Mutating an antibody Fv against a DUF1801 domain-containing protein

The surface covered by the antibody on the DUF1801 domain-containing protein of Nocardia cyriacigeorgica spans strands, loops and a short stretch of helix. It offers aromatic and histidine side chains, several lysines, and a loop rich in glycine and threonine. All structures and outcomes here are computed rather than measured, each effect coming from a comparison of how predicted interfaces score.

Target sequence: MTAKPTTVDTYIAGFPDDVRPVLNGLRATIRATLPDAEETIRYDIPTYRLHDHNVVHFAGWKHHISLYPVPEGDAELTRALARYQTGKGTLKFPLGEPIPEELIIRIVTLLAER

Starting heavy and light chains: VH: QVQLQQSRAELARPGASVKMSCKASGYIFAFQEVQWVKQRPGQALEWIGYIHTKLGQSKNNQKFKDKATLTADKSSSTAYMQLSSLTSDDSAVYYCAREPDEDSYWGQGTTLTVSS VL: DIVLTQSPAILSVTPGDSVSLSCRASQSVNDWLHWYQQRSHESPRLLITYSSDLASGIPSRFSGNGSGTDFTLNINSVETEDFGMYFCQQSFGPDLTFGGGTKLEIK

Numbering runs sequentially along each chain, without an antibody scheme. Antibody residues are marked heavy or light.

The first variant combines heavy F to W at position 31 with light P to T at position 94. The phenylalanine rests against target Y43, I45, H57 and Y68, while the proline grazes target T86. The pair scores below the starting design and is dropped. No reliable pose emerges; tryptophan may be too bulky for this aromatic patch, but its effect is not isolated.

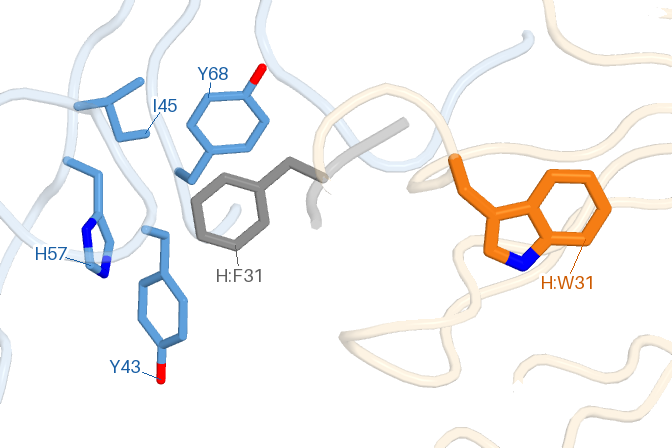
Heavy F to W at position 31, overlaid on the earlier pose near target Y43, I45, H57 and Y68, with the old side chain gray, the new one orange and target residues blue. The close-ups each come from a single predicted structure, whose polar contacts are dashed; some don't hold up in repeat predictions, and the text doesn't count them.

Two light mutations follow, F to Y at position 92 and P to L at position 94. Both old residues skim target T86, and the phenylalanine also brushes target R83 and P94. The result is a predicted loss, so neither is kept. The complex is too uncertain to show why.

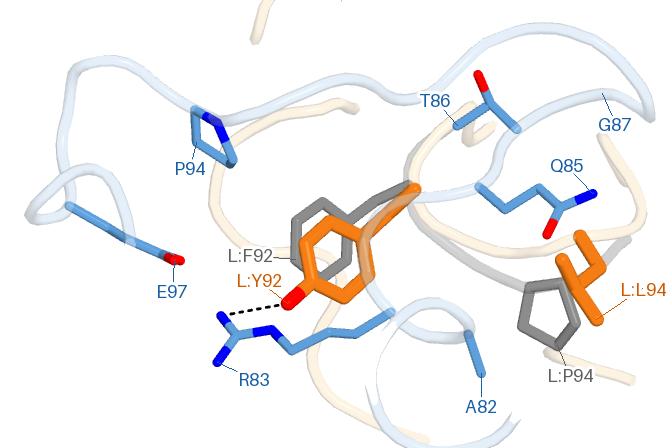
Light F to Y at position 92 and P to L at position 94, near target R83, T86 and P94.

Heavy K to Y at position 54 replaces a lysine with no consistent partner on the target. It is predicted to impair binding, and the starting design stands. Without a dependable pose, the contacts offer no explanation.

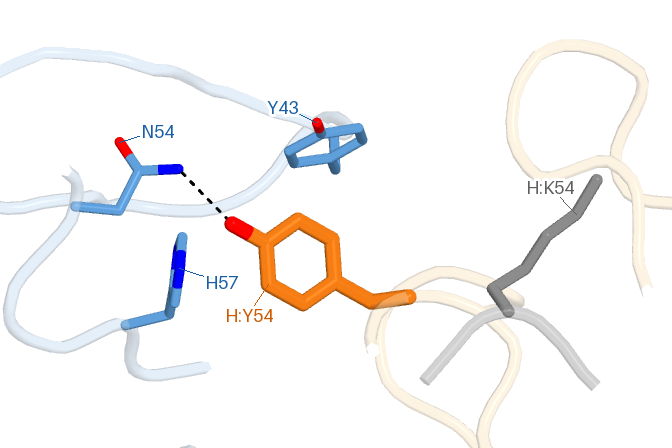
Heavy K to Y at position 54, with target Y43, N54 and H57.

Heavy F to M at position 31 changes the ring lying against target Y43, I45, H57 and Y68. The modelled interface improves, making this the best design so far. Methionine gives up I45 but retains the aromatic partners, and its flexible chain probably fits among them more easily than a rigid ring.

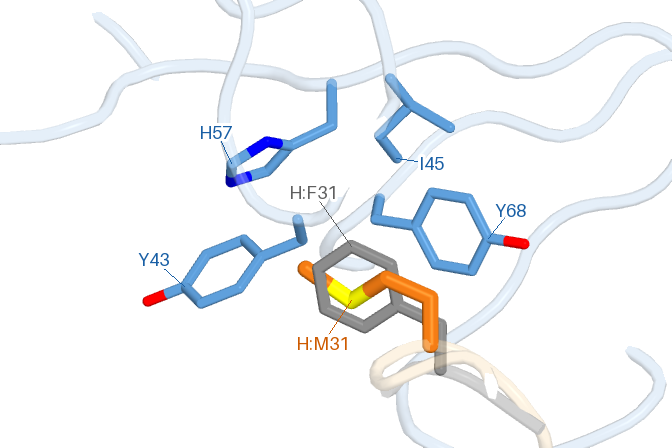
Heavy F to M at position 31, among target Y43, I45, H57 and Y68.

On that background come heavy A to P at position 30 and heavy Y to D at position 50. The alanine touches target Y43, and the tyrosine lies on target T86 and G87. Together they bring a predicted gain and are carried forward. Proline keeps the Y43 contact, whereas aspartate only skirts the target loop from T86 to K88. Elsewhere, heavy D101 gains a hydrogen bond to target H64 and a salt bridge to target K92, and heavy E102 meets target W61. Proline may stiffen its loop, or the smaller aspartate may let the antibody settle closer.

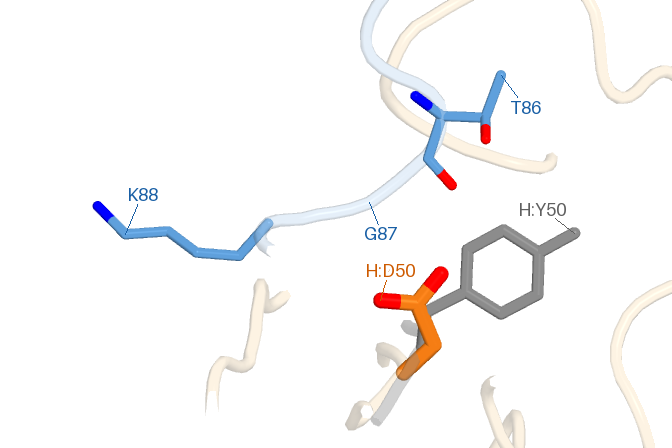
Heavy Y to D at position 50, beside target T86, G87 and K88.

The next variant pairs heavy D to T at position 50 with light D to N at position 53. The heavy aspartate lightly touches target T86 to K88; the light one forms a salt bridge with target K62 and a hydrogen bond with target H63. The modelled interface deteriorates, and both aspartates stay. Threonine has no stable contact, asparagine keeps only the H63 bond, and packing against target G89 and W61 is reduced. Losing the charge opposite K62 plausibly contributes.

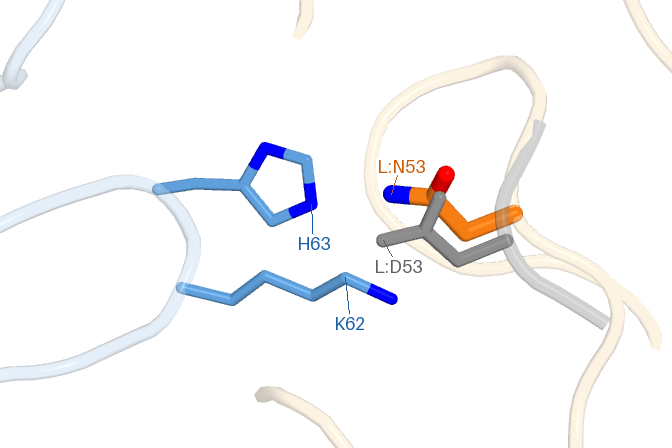
Light D to N at position 53, with target K62 and H63.

Heavy Y to N at position 27 is tried with heavy E to V at position 33. The tyrosine hydrogen-bonds to target D44, and the glutamate to target T90 and the backbone of G89 and T90. This variant scores far below the best design so far and is discarded. Its placement is uncertain, but valine's side chain cannot form hydrogen bonds and asparagine may be too short to reach D44.

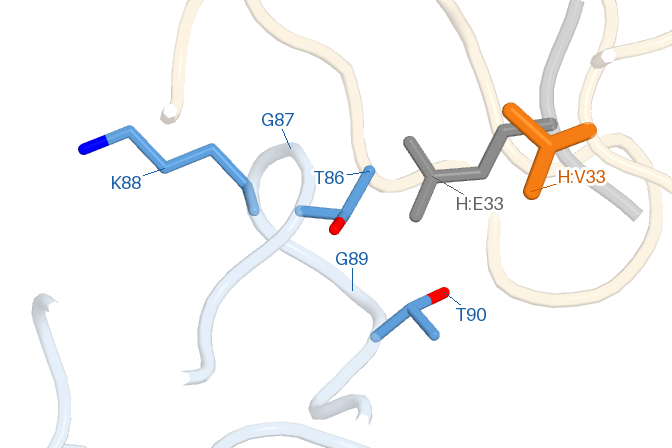
Heavy E to V at position 33, by the target loop from T86 to T90.

At adjacent heavy sites, K to I at position 54 and L to Y at position 55 alter residues that now touch target Y43 and P69, respectively. The pair is predicted to improve binding and is adopted. Isoleucine stays against Y43, while tyrosine keeps P69 and adds both packing and a hydrogen bond with target H57. A ring bearing a hydroxyl suits a histidine partner and may explain the gain, although isoleucine could share the credit.

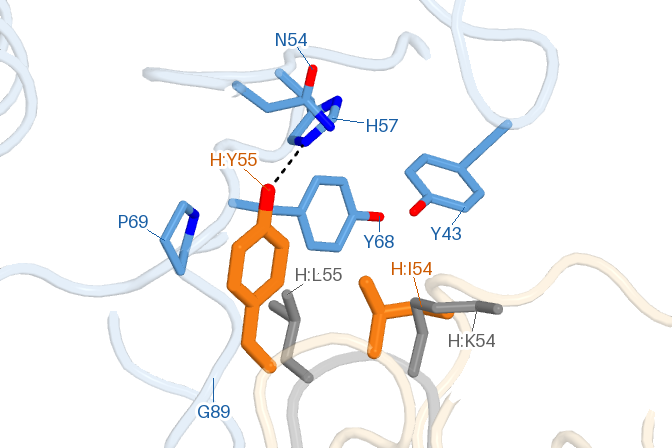
Heavy K to I at position 54 and L to Y at position 55, near target Y43, H57 and P69.

The same heavy sites then take I to R at position 54 and Y to H at position 55, replacing the partners of target Y43, H57 and P69. A large predicted loss follows, and the pair is rejected. Arginine still reaches Y43, but histidine holds no lasting contact, and heavy D101 loses its bond to target H64. The shorter ring probably cannot span the gap that tyrosine fills.

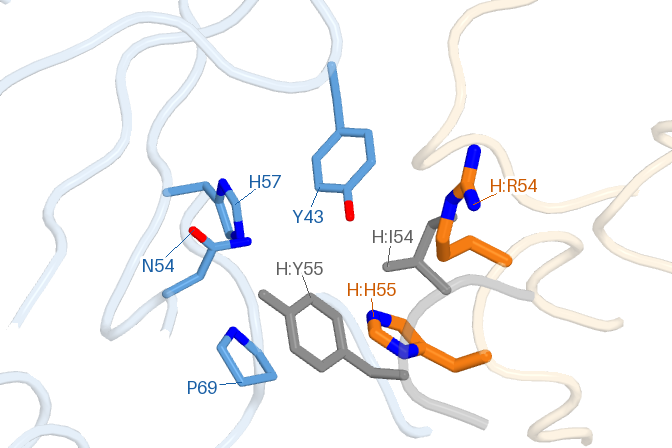
Heavy I to R at position 54 and Y to H at position 55, near target Y43, H57 and P69.

Heavy E to D at position 99 shortens a side chain in marginal contact with target T86 and K92. The modelled interface scores about the same, so the glutamate remains. Aspartate makes no regular contact, suggesting that those glancing interactions matter little.

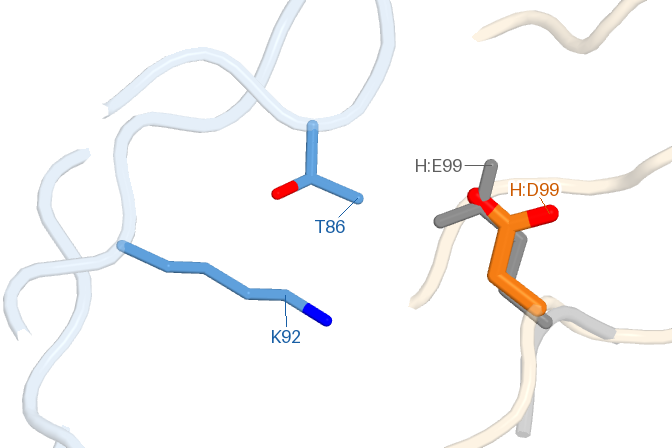
Heavy E to D at position 99, with target T86 and K92.

Another variant joins heavy I to T at position 28 with the reversion of heavy D to Y at position 50. The isoleucine has no settled partner, and the aspartate now sits against target G87. It scores below the best design so far and is set aside. Threonine stays unengaged and tyrosine covers target T86 and G87, but heavy E33 loses its bond to the target T90 backbone and heavy D101 its bond to target H64. As the earlier change at heavy position 50 also suggests, a bulky ring here may hinder polar contacts elsewhere.

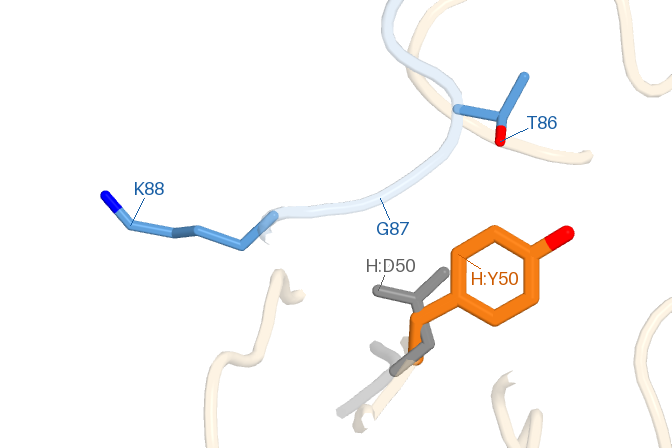
Heavy D to Y at position 50, beside target T86, G87 and K88.

Heavy Y to F at position 27 comes with heavy K to R at position 59. The tyrosine bonds to target D44, while the lysine just reaches target K88. The modelled interface deteriorates sharply, and neither is retained. No trustworthy pose is available. Both variants that remove this tyrosine's hydroxyl fare badly, which points to the D44 bond, though each carries a second mutation.

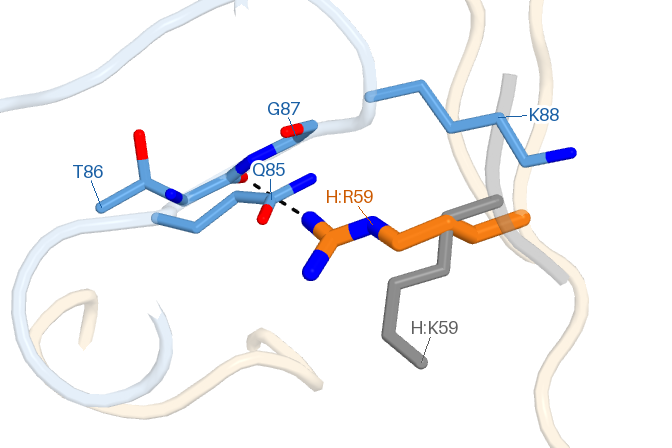
Heavy K to R at position 59, near target Q85 to K88.

Next are heavy D to K at position 101 and light Y to R at position 50. The aspartate touches target W61, bonds to H64 and pairs with K92; the tyrosine lies against target H63 and H64 and bonds to the latter. The variant is predicted to impair binding severely and is abandoned. Its pose is unresolved, but added positive charge near target K92 would likely replace attraction with repulsion.

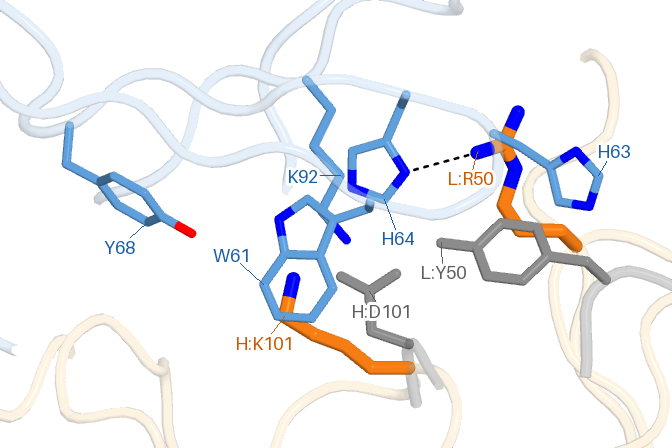
Heavy D to K at position 101 and light Y to R at position 50, with target W61, H63, H64 and K92.

Heavy E to D at position 99 returns alongside light P to L at position 94. The glutamate grazes target T86 and K92, and the proline target Q85 and G87. This combination scores above the best design so far and replaces it. Aspartate again has no steady partner, while leucine presses against Q85. Light W32 shifts from target H64 and P94 to target Y84 and T86, light Y50 gains a bond to target K92, and heavy E33 loses one to the target T90 backbone. Since the aspartate alone is neutral, leucine is the likelier contributor, although its earlier loss in another pairing suggests that context matters.

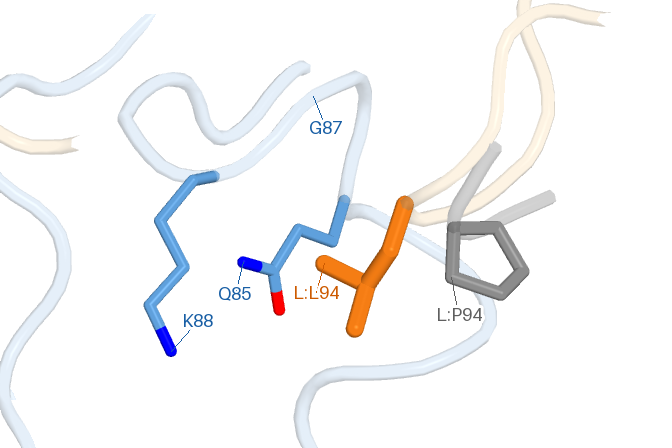
Light P to L at position 94, with the old binder overlaid on the new pose near target Q85, G87 and K88.

In the light chain, Y to L at position 50 is combined with S to N at position 91. The tyrosine contacts target H64 and bonds to K92, and the serine's backbone bonds to target T86. The predicted loss is large, so both are dropped. Leucine touches target H63 instead, asparagine only brushes T86 and K92, and light G93 loses its backbone bond with target G87. Leucine lacks the bonding hydroxyl, and the larger asparagine may disturb the pairing of the loops.

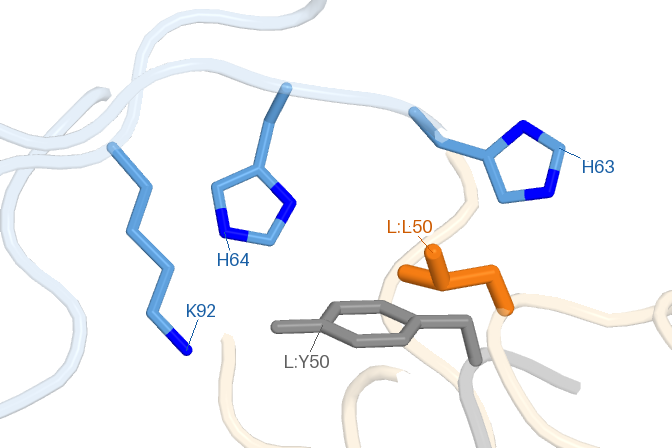
Light Y to L at position 50, with target H63, H64 and K92.

Heavy E to M at position 102 replaces a glutamate that leans on target W61 and bonds to the backbone of target K62. On its own, it scores far below the best design so far and is rejected. Methionine preserves the packing but not the bond, and light W32 leaves target Y84 and T86. New contacts by heavy M31 and K59 do not compensate, so the carboxylate appears to help position the antibody.

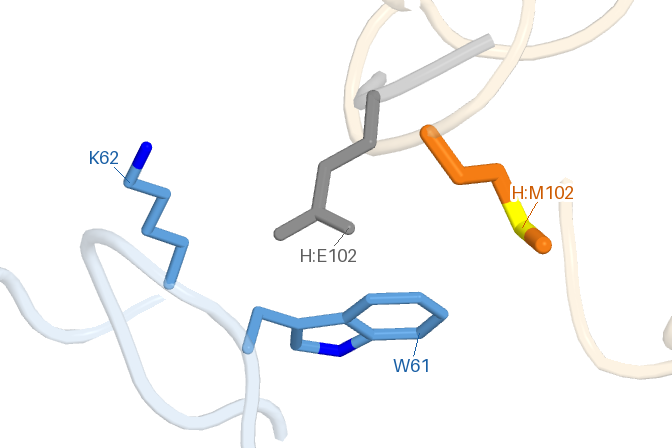
Heavy E to M at position 102, beside target W61 and K62.

Heavy I to V at position 54 and light F to Y at position 92 alter the residues resting on target Y43 and R83, respectively. The modelled interface deteriorates, and neither is kept. Valine still meets Y43, but tyrosine only skims target R83, Q85 and T86. Among other shifts, light W32 leaves target Y84 and light Y50 loses its bond to target K92. The added hydroxyl may unsettle packing at the helix, consistent with the earlier variant carrying it.

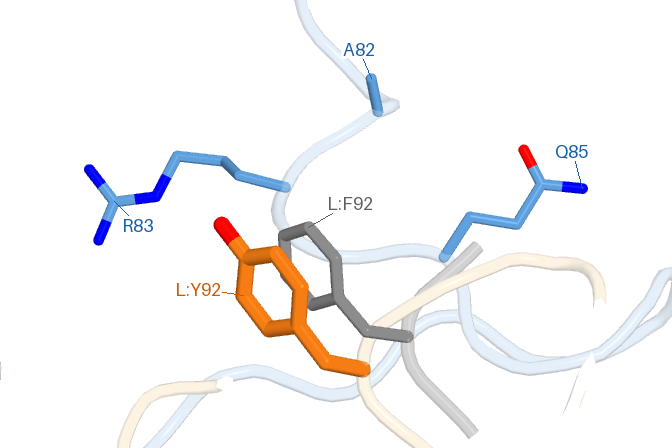
Light F to Y at position 92, near target A82, R83 and Q85.

Heavy F to Y at position 29 accompanies light F to I at position 92. The heavy ring lies against target I45 and W61, and the light ring against target R83. The pair is predicted to impair binding and is not adopted. Tyrosine keeps its partners and adds a bond to target Y68, but isoleucine scarcely reaches R83, heavy E102 leaves W61, and light W32 leaves target T86. The lost packing may outweigh the new bond.

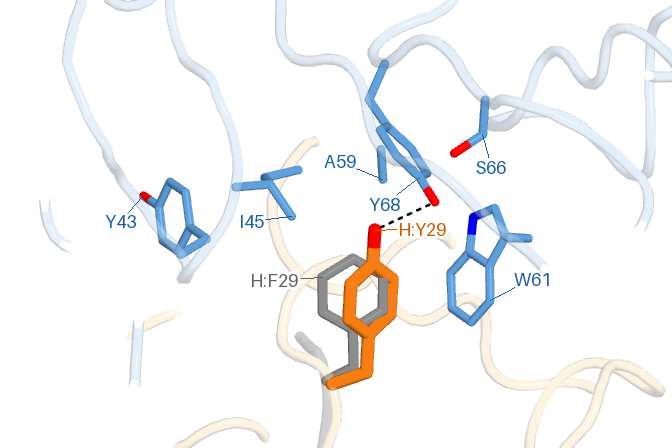
Heavy F to Y at position 29, with target I45, W61 and Y68.

The best design overall is therefore the one completed by heavy E to D at position 99 and light P to L at position 94. It also carries heavy P30, M31, D50, I54 and Y55, scores far above the start, and has a confidently predicted interface.

Final heavy and light chains: VH: QVQLQQSRAELARPGASVKMSCKASGYIFPMQEVQWVKQRPGQALEWIGDIHTIYGQSKNNQKFKDKATLTADKSSSTAYMQLSSLTSDDSAVYYCARDPDEDSYWGQGTTLTVSS VL: DIVLTQSPAILSVTPGDSVSLSCRASQSVNDWLHWYQQRSHESPRLLITYSSDLASGIPSRFSGNGSGTDFTLNINSVETEDFGMYFCQQSFGLDLTFGGGTKLEIK

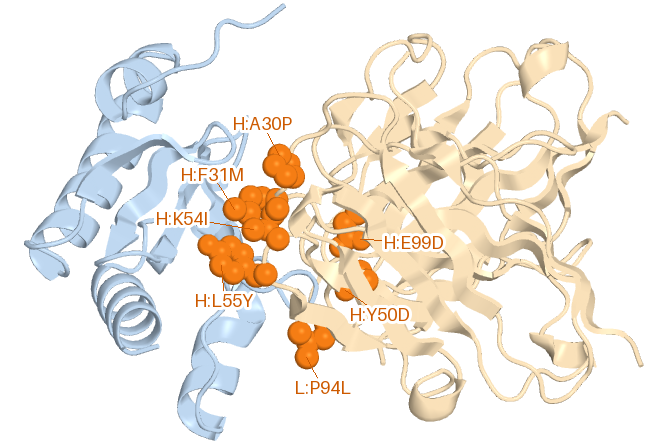
The final complex, with the target pale blue, the binder pale orange and side chains that differ from the start as orange spheres.

The predictions favor covering target Y43, I45, H57, W61 and Y68 with well-fitted nonpolar side chains: heavy F29, P30, I54 and a flexible M31, joined by heavy Y55 for both packing and hydrogen bonding. Around target K62, H63, H64 and K92, they favor acids at heavy positions 101 and 102 and light position 53, plus tyrosine at light position 50. The target loop from Q85 to T90 is held by heavy E33, H52 and Q57, the backbone of light S91 and G93, and light L94, with a small acid preferred at heavy position 50. Heavy Y27 supplies a hydroxyl for target D44, and the rings of light W32 and F92 cover target Y84 and R83.

Although much of the evidence comes from paired mutations, the predictions weigh against large rings at heavy positions 31 and 50, positive charge near target K92, and replacing light F92. Above all, they favor preserving hydrogen bonds, since every large predicted loss involves replacing a residue that makes one.